# Mutating a nanobody against a Methanospirillum protein

The target is a nucleotidyltransferase substrate binding protein from Methanospirillum.

Target sequence: MSQGIRYIQRLQNYNRALLMVQEGVQSYTSRPLSNMEKQGFIKSFEFTYELAWNLMRDYSLYQGHQEIRGSRDAIRLALSMDLISDGEIWMDMLECRYITSHTYDENTAEEIMQKIAFRYFPAMVAFQEKMNRIANEG

Starting nanobody and first template, numbered sequentially rather than by an antibody scheme: DVQLQASGGGSVQAGGSLRLSCVASQNISSFYSVGWYRQVPGSQRERVALIYERKIAYAGSVEGRFTISRDNAKNSIYLQMNNLKPEDSAVYYCRALGKNAYWGQGTQVTVSS

Predicted starting complex, target first:
Amino acid sequence: MSQGIRYIQRLQNYNRALLMVQEGVQSYTSRPLSNMEKQGFIKSFEFTYELAWNLMRDYSLYQGHQEIRGSRDAIRLALSMDLISDGEIWMDMLECRYITSHTYDENTAEEIMQKIAFRYFPAMVAFQEKMNRIANEG
Amino acid sequence: DVQLQASGGGSVQAGGSLRLSCVASQNISSFYSVGWYRQVPGSQRERVALIYERKIAYAGSVEGRFTISRDNAKNSIYLQMNNLKPEDSAVYYCRALGKNAYWGQGTQVTVSS
């Protein structure tokens, strides 16, 4: 399973996690979700976001960068390396991830799900496509 | 503080049409998300139609029959409902998201067979 390169292994995990977000987006946009499905959808975002910034970190380390001290640093480096093109969306994901780590009401949950479906997921797919191209080109 | 006033509900026979309107008390151009939700007694409020920035999404049960629109000049959000079915009977609520989130008070739609 392992390729011996850390970021490639992380990318494989990211690709699998993003499928769960995609399923959640499709369900959310087409029909009402149960309370359990809402929590699962938001959880799938949390998990995939953590994999995303760690993928940014792993690739940056592979390229020779050092001392990446969390998600904000990883996102800034990813932007400077053109792995992502809209840093404000990724910084908004960081803030959203912070919100989801606390108790939130049903109105906040709906706002979060709208952002995941219409703003975050497209950015996550764009990042996936970039990283897959990089990994395939060697 | 923004108030949303929903109207246009009523009773109609199956196959008929209704147009819901939601008028905001101030400029709606600052809202990045506007939408219509519906609720039958004993159920959760469900999203029917949404405009998120420039993207539009419909619940599968209404796609092709309902059309959401917004008119920023009139501070209004609309839901055109065509080919209505008894299953569409509910209280319909508009919602707007910007710096804060606001709900309209709801308007009853009743579709008889």

All structures and binding effects here are computed predictions, not experimental measurements.

## K55Y + Y58K + L97R

What happens when two CDR2 mutations accompany an arginine in CDR3?

Result: The mutant is predicted to weaken binding. In the template, binder Lys55 rests on target Phe118 and hydrogen-bonds to its backbone, Tyr58 grazes target Thr29 and Ser30, and Leu97 lies against target Glu111. Arginine might pair with that glutamate, but the mutant cannot be placed reliably, so its contacts are unknown.

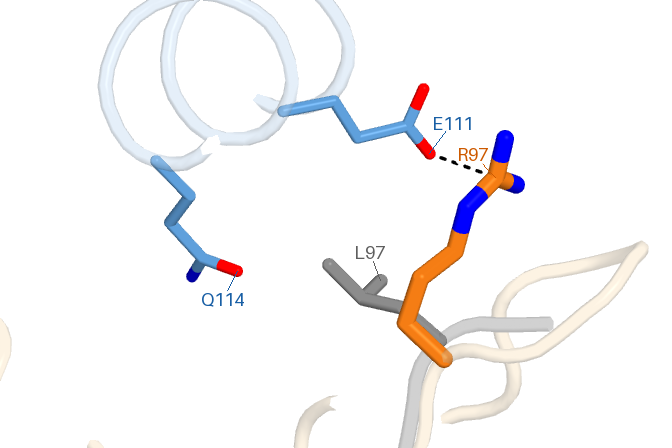
L97R near target Glu111 and Gln114, with the old side chain gray, the new one orange and target residues blue. These views use one predicted model apiece and draw its polar contacts as dashes; a bond that most other predictions lack is treated as absent in the text.

## Y32P + Y52V

How does the binder respond to exchanging tyrosines in CDR1 and CDR2?

Result: Predicted binding weakens sharply, with no dependable pose. Binder Tyr32 only brushes target Lys115, whereas Tyr52 covers target Gln114 and Phe118. Valine may be too short to replace that ring, and proline could distort CDR1.

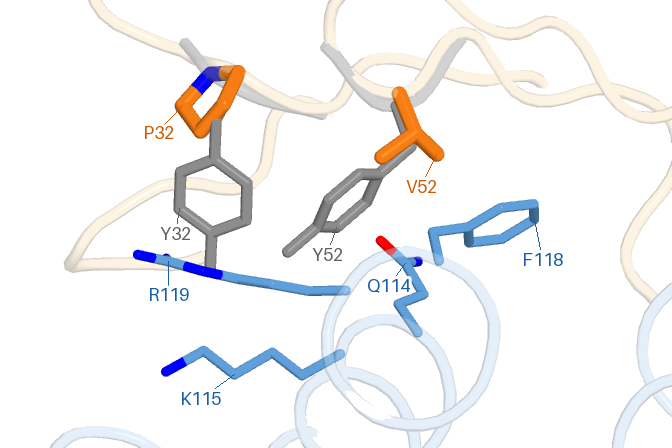
Y52V and Y32P on the template's pose, beside target Gln114, Lys115 and Phe118.

## Y32N + L50A

What do smaller side chains at binder positions 32 and 50 do?

Result: They are predicted to weaken binding greatly. Binder Leu50 shares the target's Gln114–Phe118 patch with Tyr52, and alanine would offer less hydrophobic surface there. The mutant's placement is uncertain, and Y32N may also contribute.

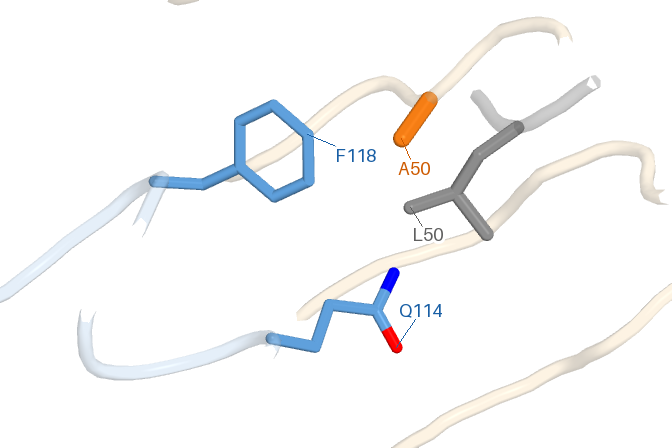
L50A beside target Gln114 and Phe118.

## Y52H + K55G + Y58L

How does this CDR2 triple mutant fare?

Result: Modelled binding is much weaker, and no clear pose emerges. Histidine is smaller than binder Tyr52, and glycine removes the Lys55 side chain, so both could uncover target Phe118. The replaced Tyr58 makes only marginal contact.

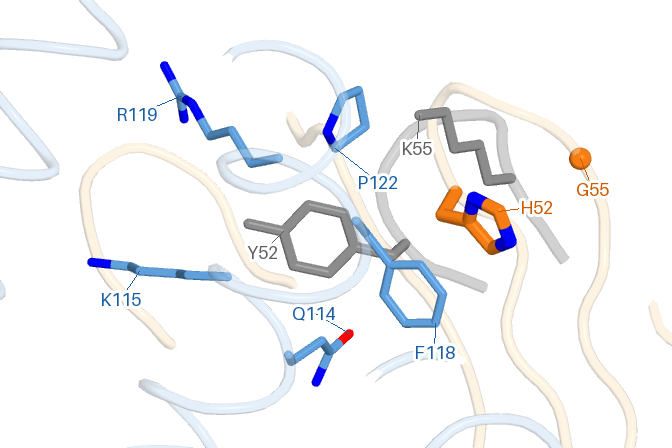
Y52H and K55G near target Gln114, Phe118 and Arg119.

## L50V + K55Y + R95K

What if CDR2 changes along with a basic residue in CDR3?

Result: This combination is predicted to weaken binding severely, leaving the pose unresolved. Binder Arg95 forms a salt bridge with target Glu111 and a hydrogen bond with Asn107. Lysine keeps the charge but lacks arginine's spread of hydrogen-bond donors. The other mutations alter two contacts with target Phe118.

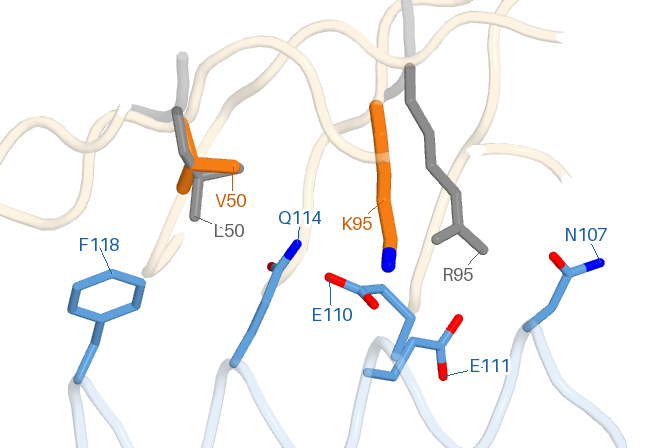
R95K and L50V near target Asn107, Glu111 and Phe118.

## Y52W + K55R + I56T

What comes of two larger side chains and a threonine in CDR2?

Result: A large loss of binding is predicted, without a trustworthy pose. Tryptophan and arginine preserve aromaticity and charge, but their shapes may fit poorly around target Phe118. Binder Ile56 has no persistent target contact, so any effect there may be indirect.

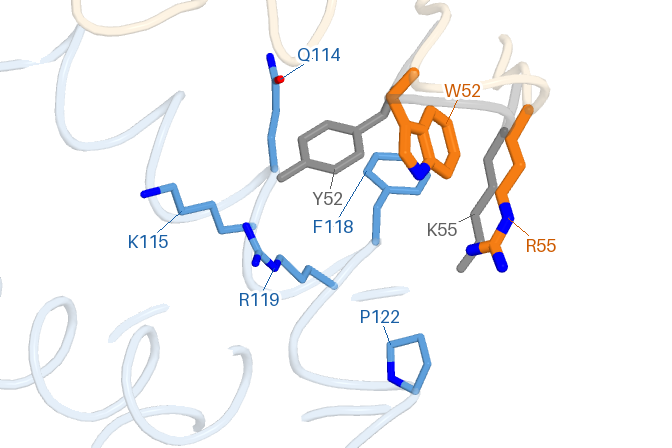
Y52W and K55R on the template's pose, around target Phe118 and Arg119.

## S33N + Y52N + K55R

How do two asparagines and an arginine in CDR1 and CDR2 perform?

Result: The mutant is expected to weaken binding markedly, and its position is ambiguous. Binder Ser33 hydrogen-bonds to target Gln114, a geometry the longer asparagine might disturb. Asn52 also gives up the ring that meets target Phe118, while Arg55 changes another contact there.

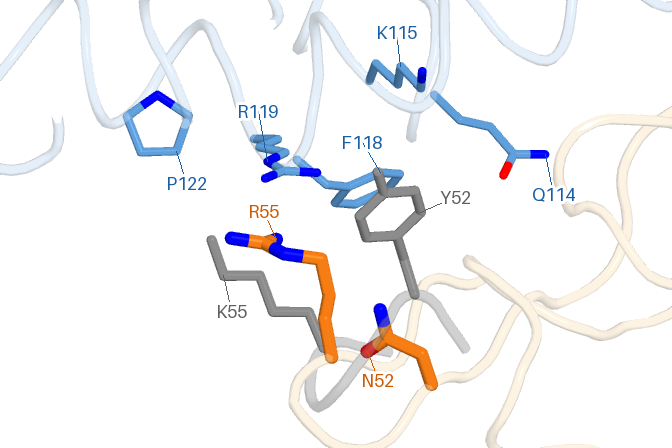
K55R and Y52N on the template's pose, near target Gln114 and Phe118.

## Y32W + Y52L + Y58F

What follows when three binder tyrosines become other hydrophobic residues?

Result: Computed binding falls steeply, with no settled pose. Of the three, only Tyr52 makes substantial target contact. Every replacement tried there accompanies a large predicted loss, suggesting that tyrosine's shape suits target Gln114 and Phe118, although none is tested alone.

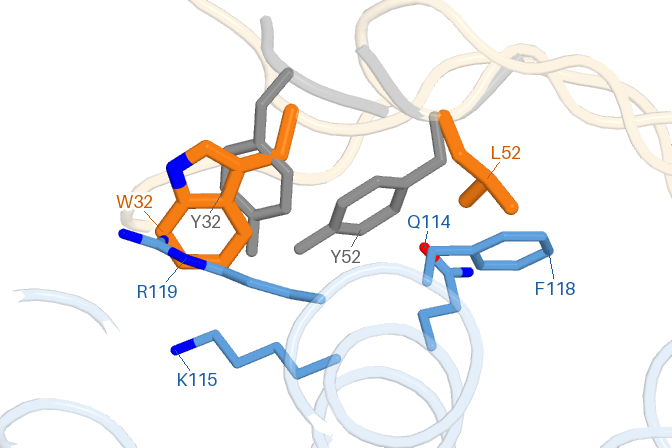
Y52L and Y32W on the template's pose, beside target Gln114, Lys115 and Phe118.

## V34T + R54D

What is the effect of a CDR1 threonine with a CDR2 charge reversal?

Result: The pair is predicted to weaken binding substantially, and the mutant has no reliable placement. Neither binder Val34 nor Arg54 consistently touches the target, so the contacts do not explain this.

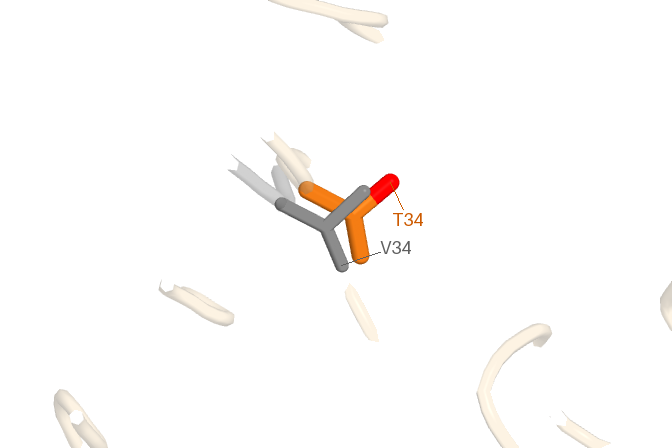
V34T, with no target residue close enough to be drawn.

## S30N + R54D + A57S

How does the same charge reversal behave with different partners?

Result: This mutant is predicted to strengthen binding and becomes the template. Binder Asn30 and Asp54 make no lasting target contact, and Ser57 lies against target Phe118 as alanine does. Binder Arg47 gains a salt bridge to target Glu110 but stops packing against Thr29, and binder Lys55 loses its packing with Phe118. The new bridge may help, though no single mutation can be credited.

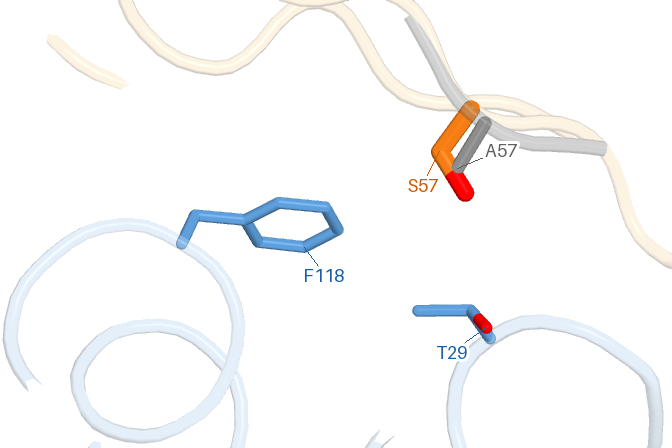
A57S near target Thr29 and Phe118.

## Y32D + L97F + N100R

What does a CDR1 aspartate do alongside two CDR3 mutations?

Result: Predicted binding is far weaker than the new template's, and the pose is uncertain. Binder Tyr32 skims target Lys115 and Arg119, Leu97 rests on target Glu111, and Asn100 has no regular contact. Phenylalanine may not fit leucine's space in this setting.

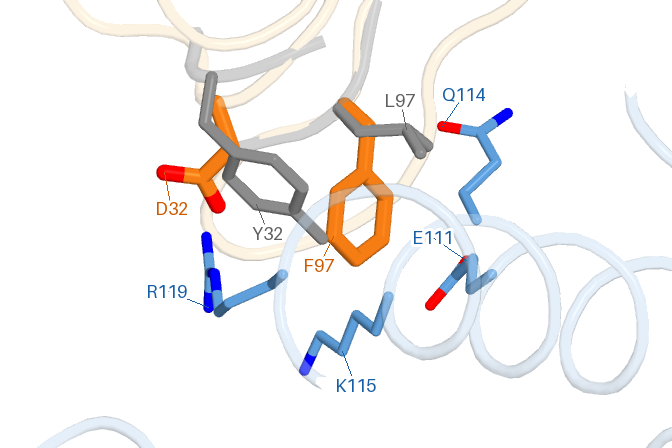
L97F and Y32D on the template's pose, near target Glu111, Lys115 and Arg119.

## Y32D + L97F

What happens if binder Asn100 is left alone?

Result: The mutant is again predicted to weaken binding greatly, with no convincing pose. The loss therefore does not require N100R, but the effects of replacing binder Tyr32 and Leu97 remain entangled.

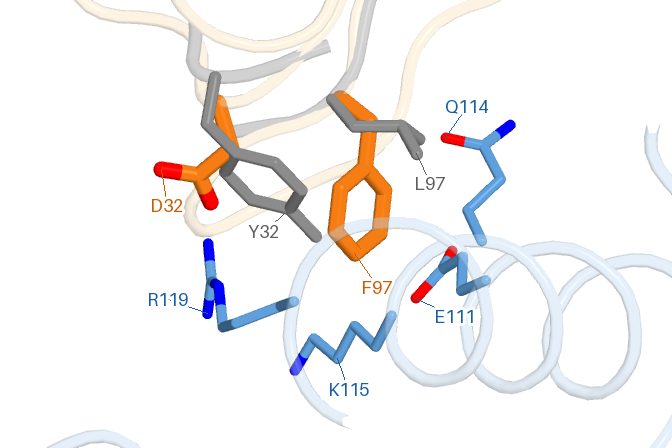
L97F and Y32D laid onto the template's pose, beside target Glu111, Gln114 and Lys115.

## Y32D + A101G

How does that aspartate fare with a CDR3 glycine?

Result: Stronger binding is predicted, and both mutations enter the template. Binder Asp32 sits near the like-charged target Glu111, hardly an obvious benefit, while position 101 trades a glancing contact with Glu111 for one with Asn107.

Binder Arg95 gains a salt bridge to target Glu106 and a hydrogen bond to Asn107, and Leu97 adds packing against target Glu110. Binder Tyr37 loses its Glu110 packing and Gln114 hydrogen bond, and binder Gln44 its bond to target Lys38. Glycine's flexibility may let CDR3 adjust, but its effect is not isolated.

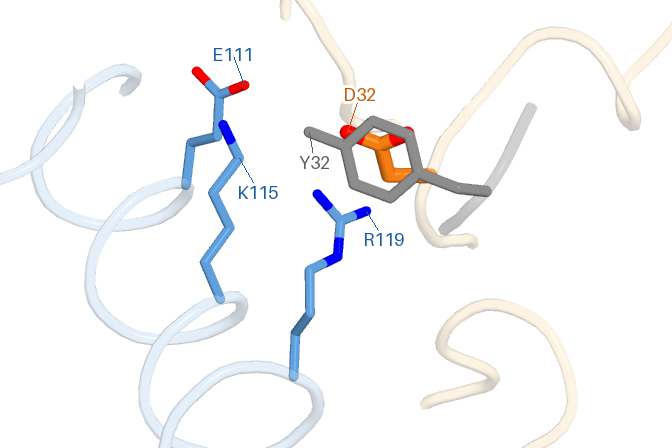
Y32D near target Glu111, Lys115 and Arg119.

## S33R + S57Y + R95N

What results from changing a residue in each CDR?

Result: These mutations are predicted to weaken binding drastically, leaving the arrangement unclear. Binder Asn95 cannot keep arginine's salt bridge to target Glu106. Arginine and tyrosine may also crowd the places where binder Ser33 bonds to target Gln114 and Ser57 meets target Phe118.

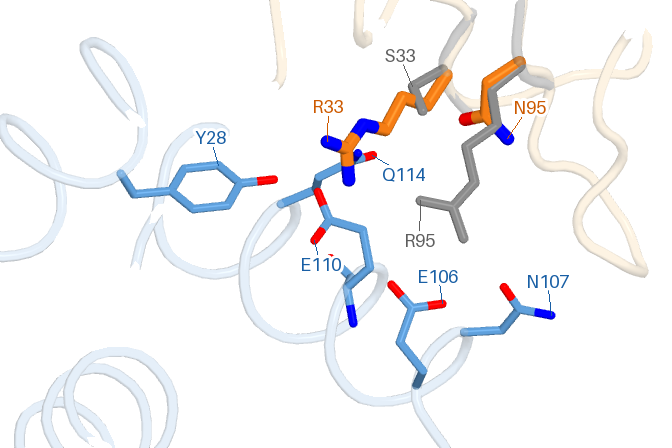
S33R and R95N on the template's pose, near target Glu106, Asn107 and Gln114.

## V34L + L97F + N100R

How do the earlier CDR3 mutations perform with leucine at binder position 34?

Result: They are predicted to strengthen binding, and all three join the template. The pose shifts. Whereas binder Leu97 lies on target Glu110 and Glu111, Phe97 spreads across Gln114, Lys115, Phe118 and Arg119, where a ring can meet both an aromatic partner and long side-chain stems. Binder Arg100 just reaches Glu111, and Leu34 makes no sustained target contact.

Binder Asp32 escapes the nearby charge of Glu111 and, with Ser33, settles against Phe118. Binder Tyr37 regains Glu110 packing, while binder Glu46 leaves target Pro32 and Arg47 loses a hydrogen bond to target Tyr28. This mutant differs from Y32D + L97F + N100R only by V34L and A101G, so one or both apparently accommodate the combination.

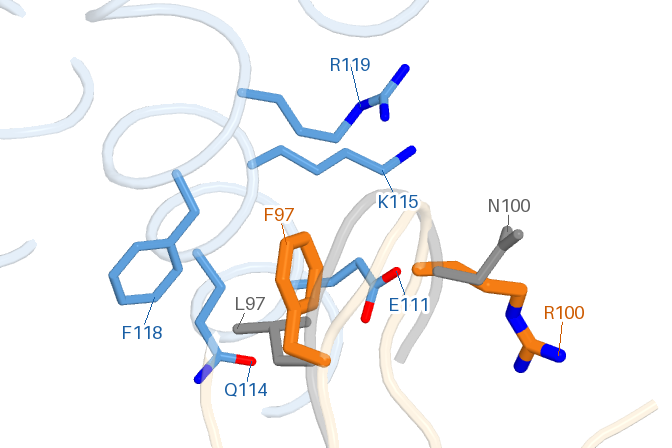
L97F and N100R near target Glu111, Phe118 and Arg119, with the old binder laid onto the new pose.

## N30S + S57A + F97L

What if three binder positions return to their starting residues?

Result: The reversions are predicted to weaken binding considerably, and the pose shifts again. Binder Leu97 returns to target Glu110 and Glu111. Binder Ser57, which in this template hydrogen-bonds to the target's Thr29 backbone and touches its Ser30, becomes an alanine against Phe118. Binder position 30 still lacks stable contact.

Binder Leu50 and Tyr52 gain contacts, but Asp32 and Ser33 leave Phe118, and Arg47 loses its bond to the target's Arg31 backbone. Phe97 and Ser57 may together support the template's pose.

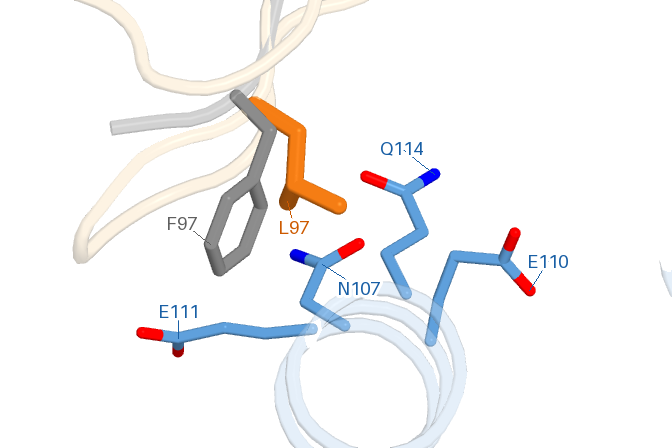
F97L near target Glu110, Glu111 and Gln114, with the old binder laid onto the new pose.

## What does this target want from a binder?

The best design carries S30N + Y32D + V34L + R54D + A57S + L97F + N100R + A101G. It has a confidently modelled interface and is predicted to bind far more strongly than the starting nanobody.

Final sequence: DVQLQASGGGSVQAGGSLRLSCVASQNISNFDSLGWYRQVPGSQRERVALIYEDKISYAGSVEGRFTISRDNAKNSIYLQMNNLKPEDSAVYYCRAFGKRGYWGQGTQVTVSS

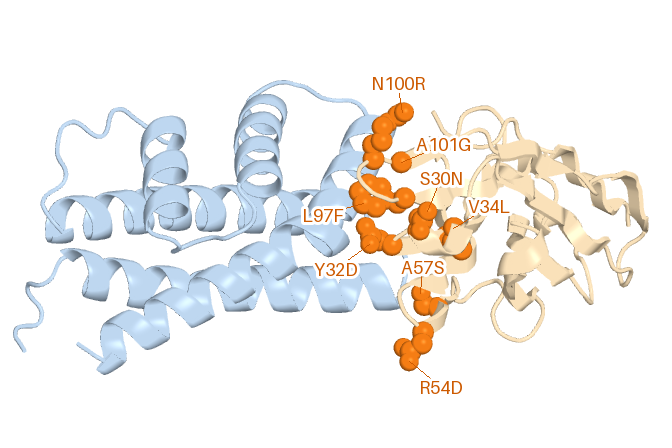
The final complex, with the target pale blue, the binder pale orange and mutated side chains as orange spheres.

The predictions favor covering the target's helical Gln114–Phe118 patch with aromatic binder residues, Tyr52 and Phe97, supported by the smaller Asp32 and Ser33. Basic side chains suit the flanking acids: binder Arg95 pairs with target Glu111, and Lys99 with Glu88. Hydrogen bonds complete the interface, from binder Tyr37 to target Glu110, Gln44 to Asn35, Ser57 to the Thr29 backbone, and Arg47 to the Tyr28 and Arg31 backbones.

The predictions disfavor mutants that replace binder Tyr52, Lys55 or Arg95, shrink Leu50, or enlarge Ser33, though these are always tested in combination. Context matters too: R54D, Y32D and L97F each appear in both predicted gains and predicted losses.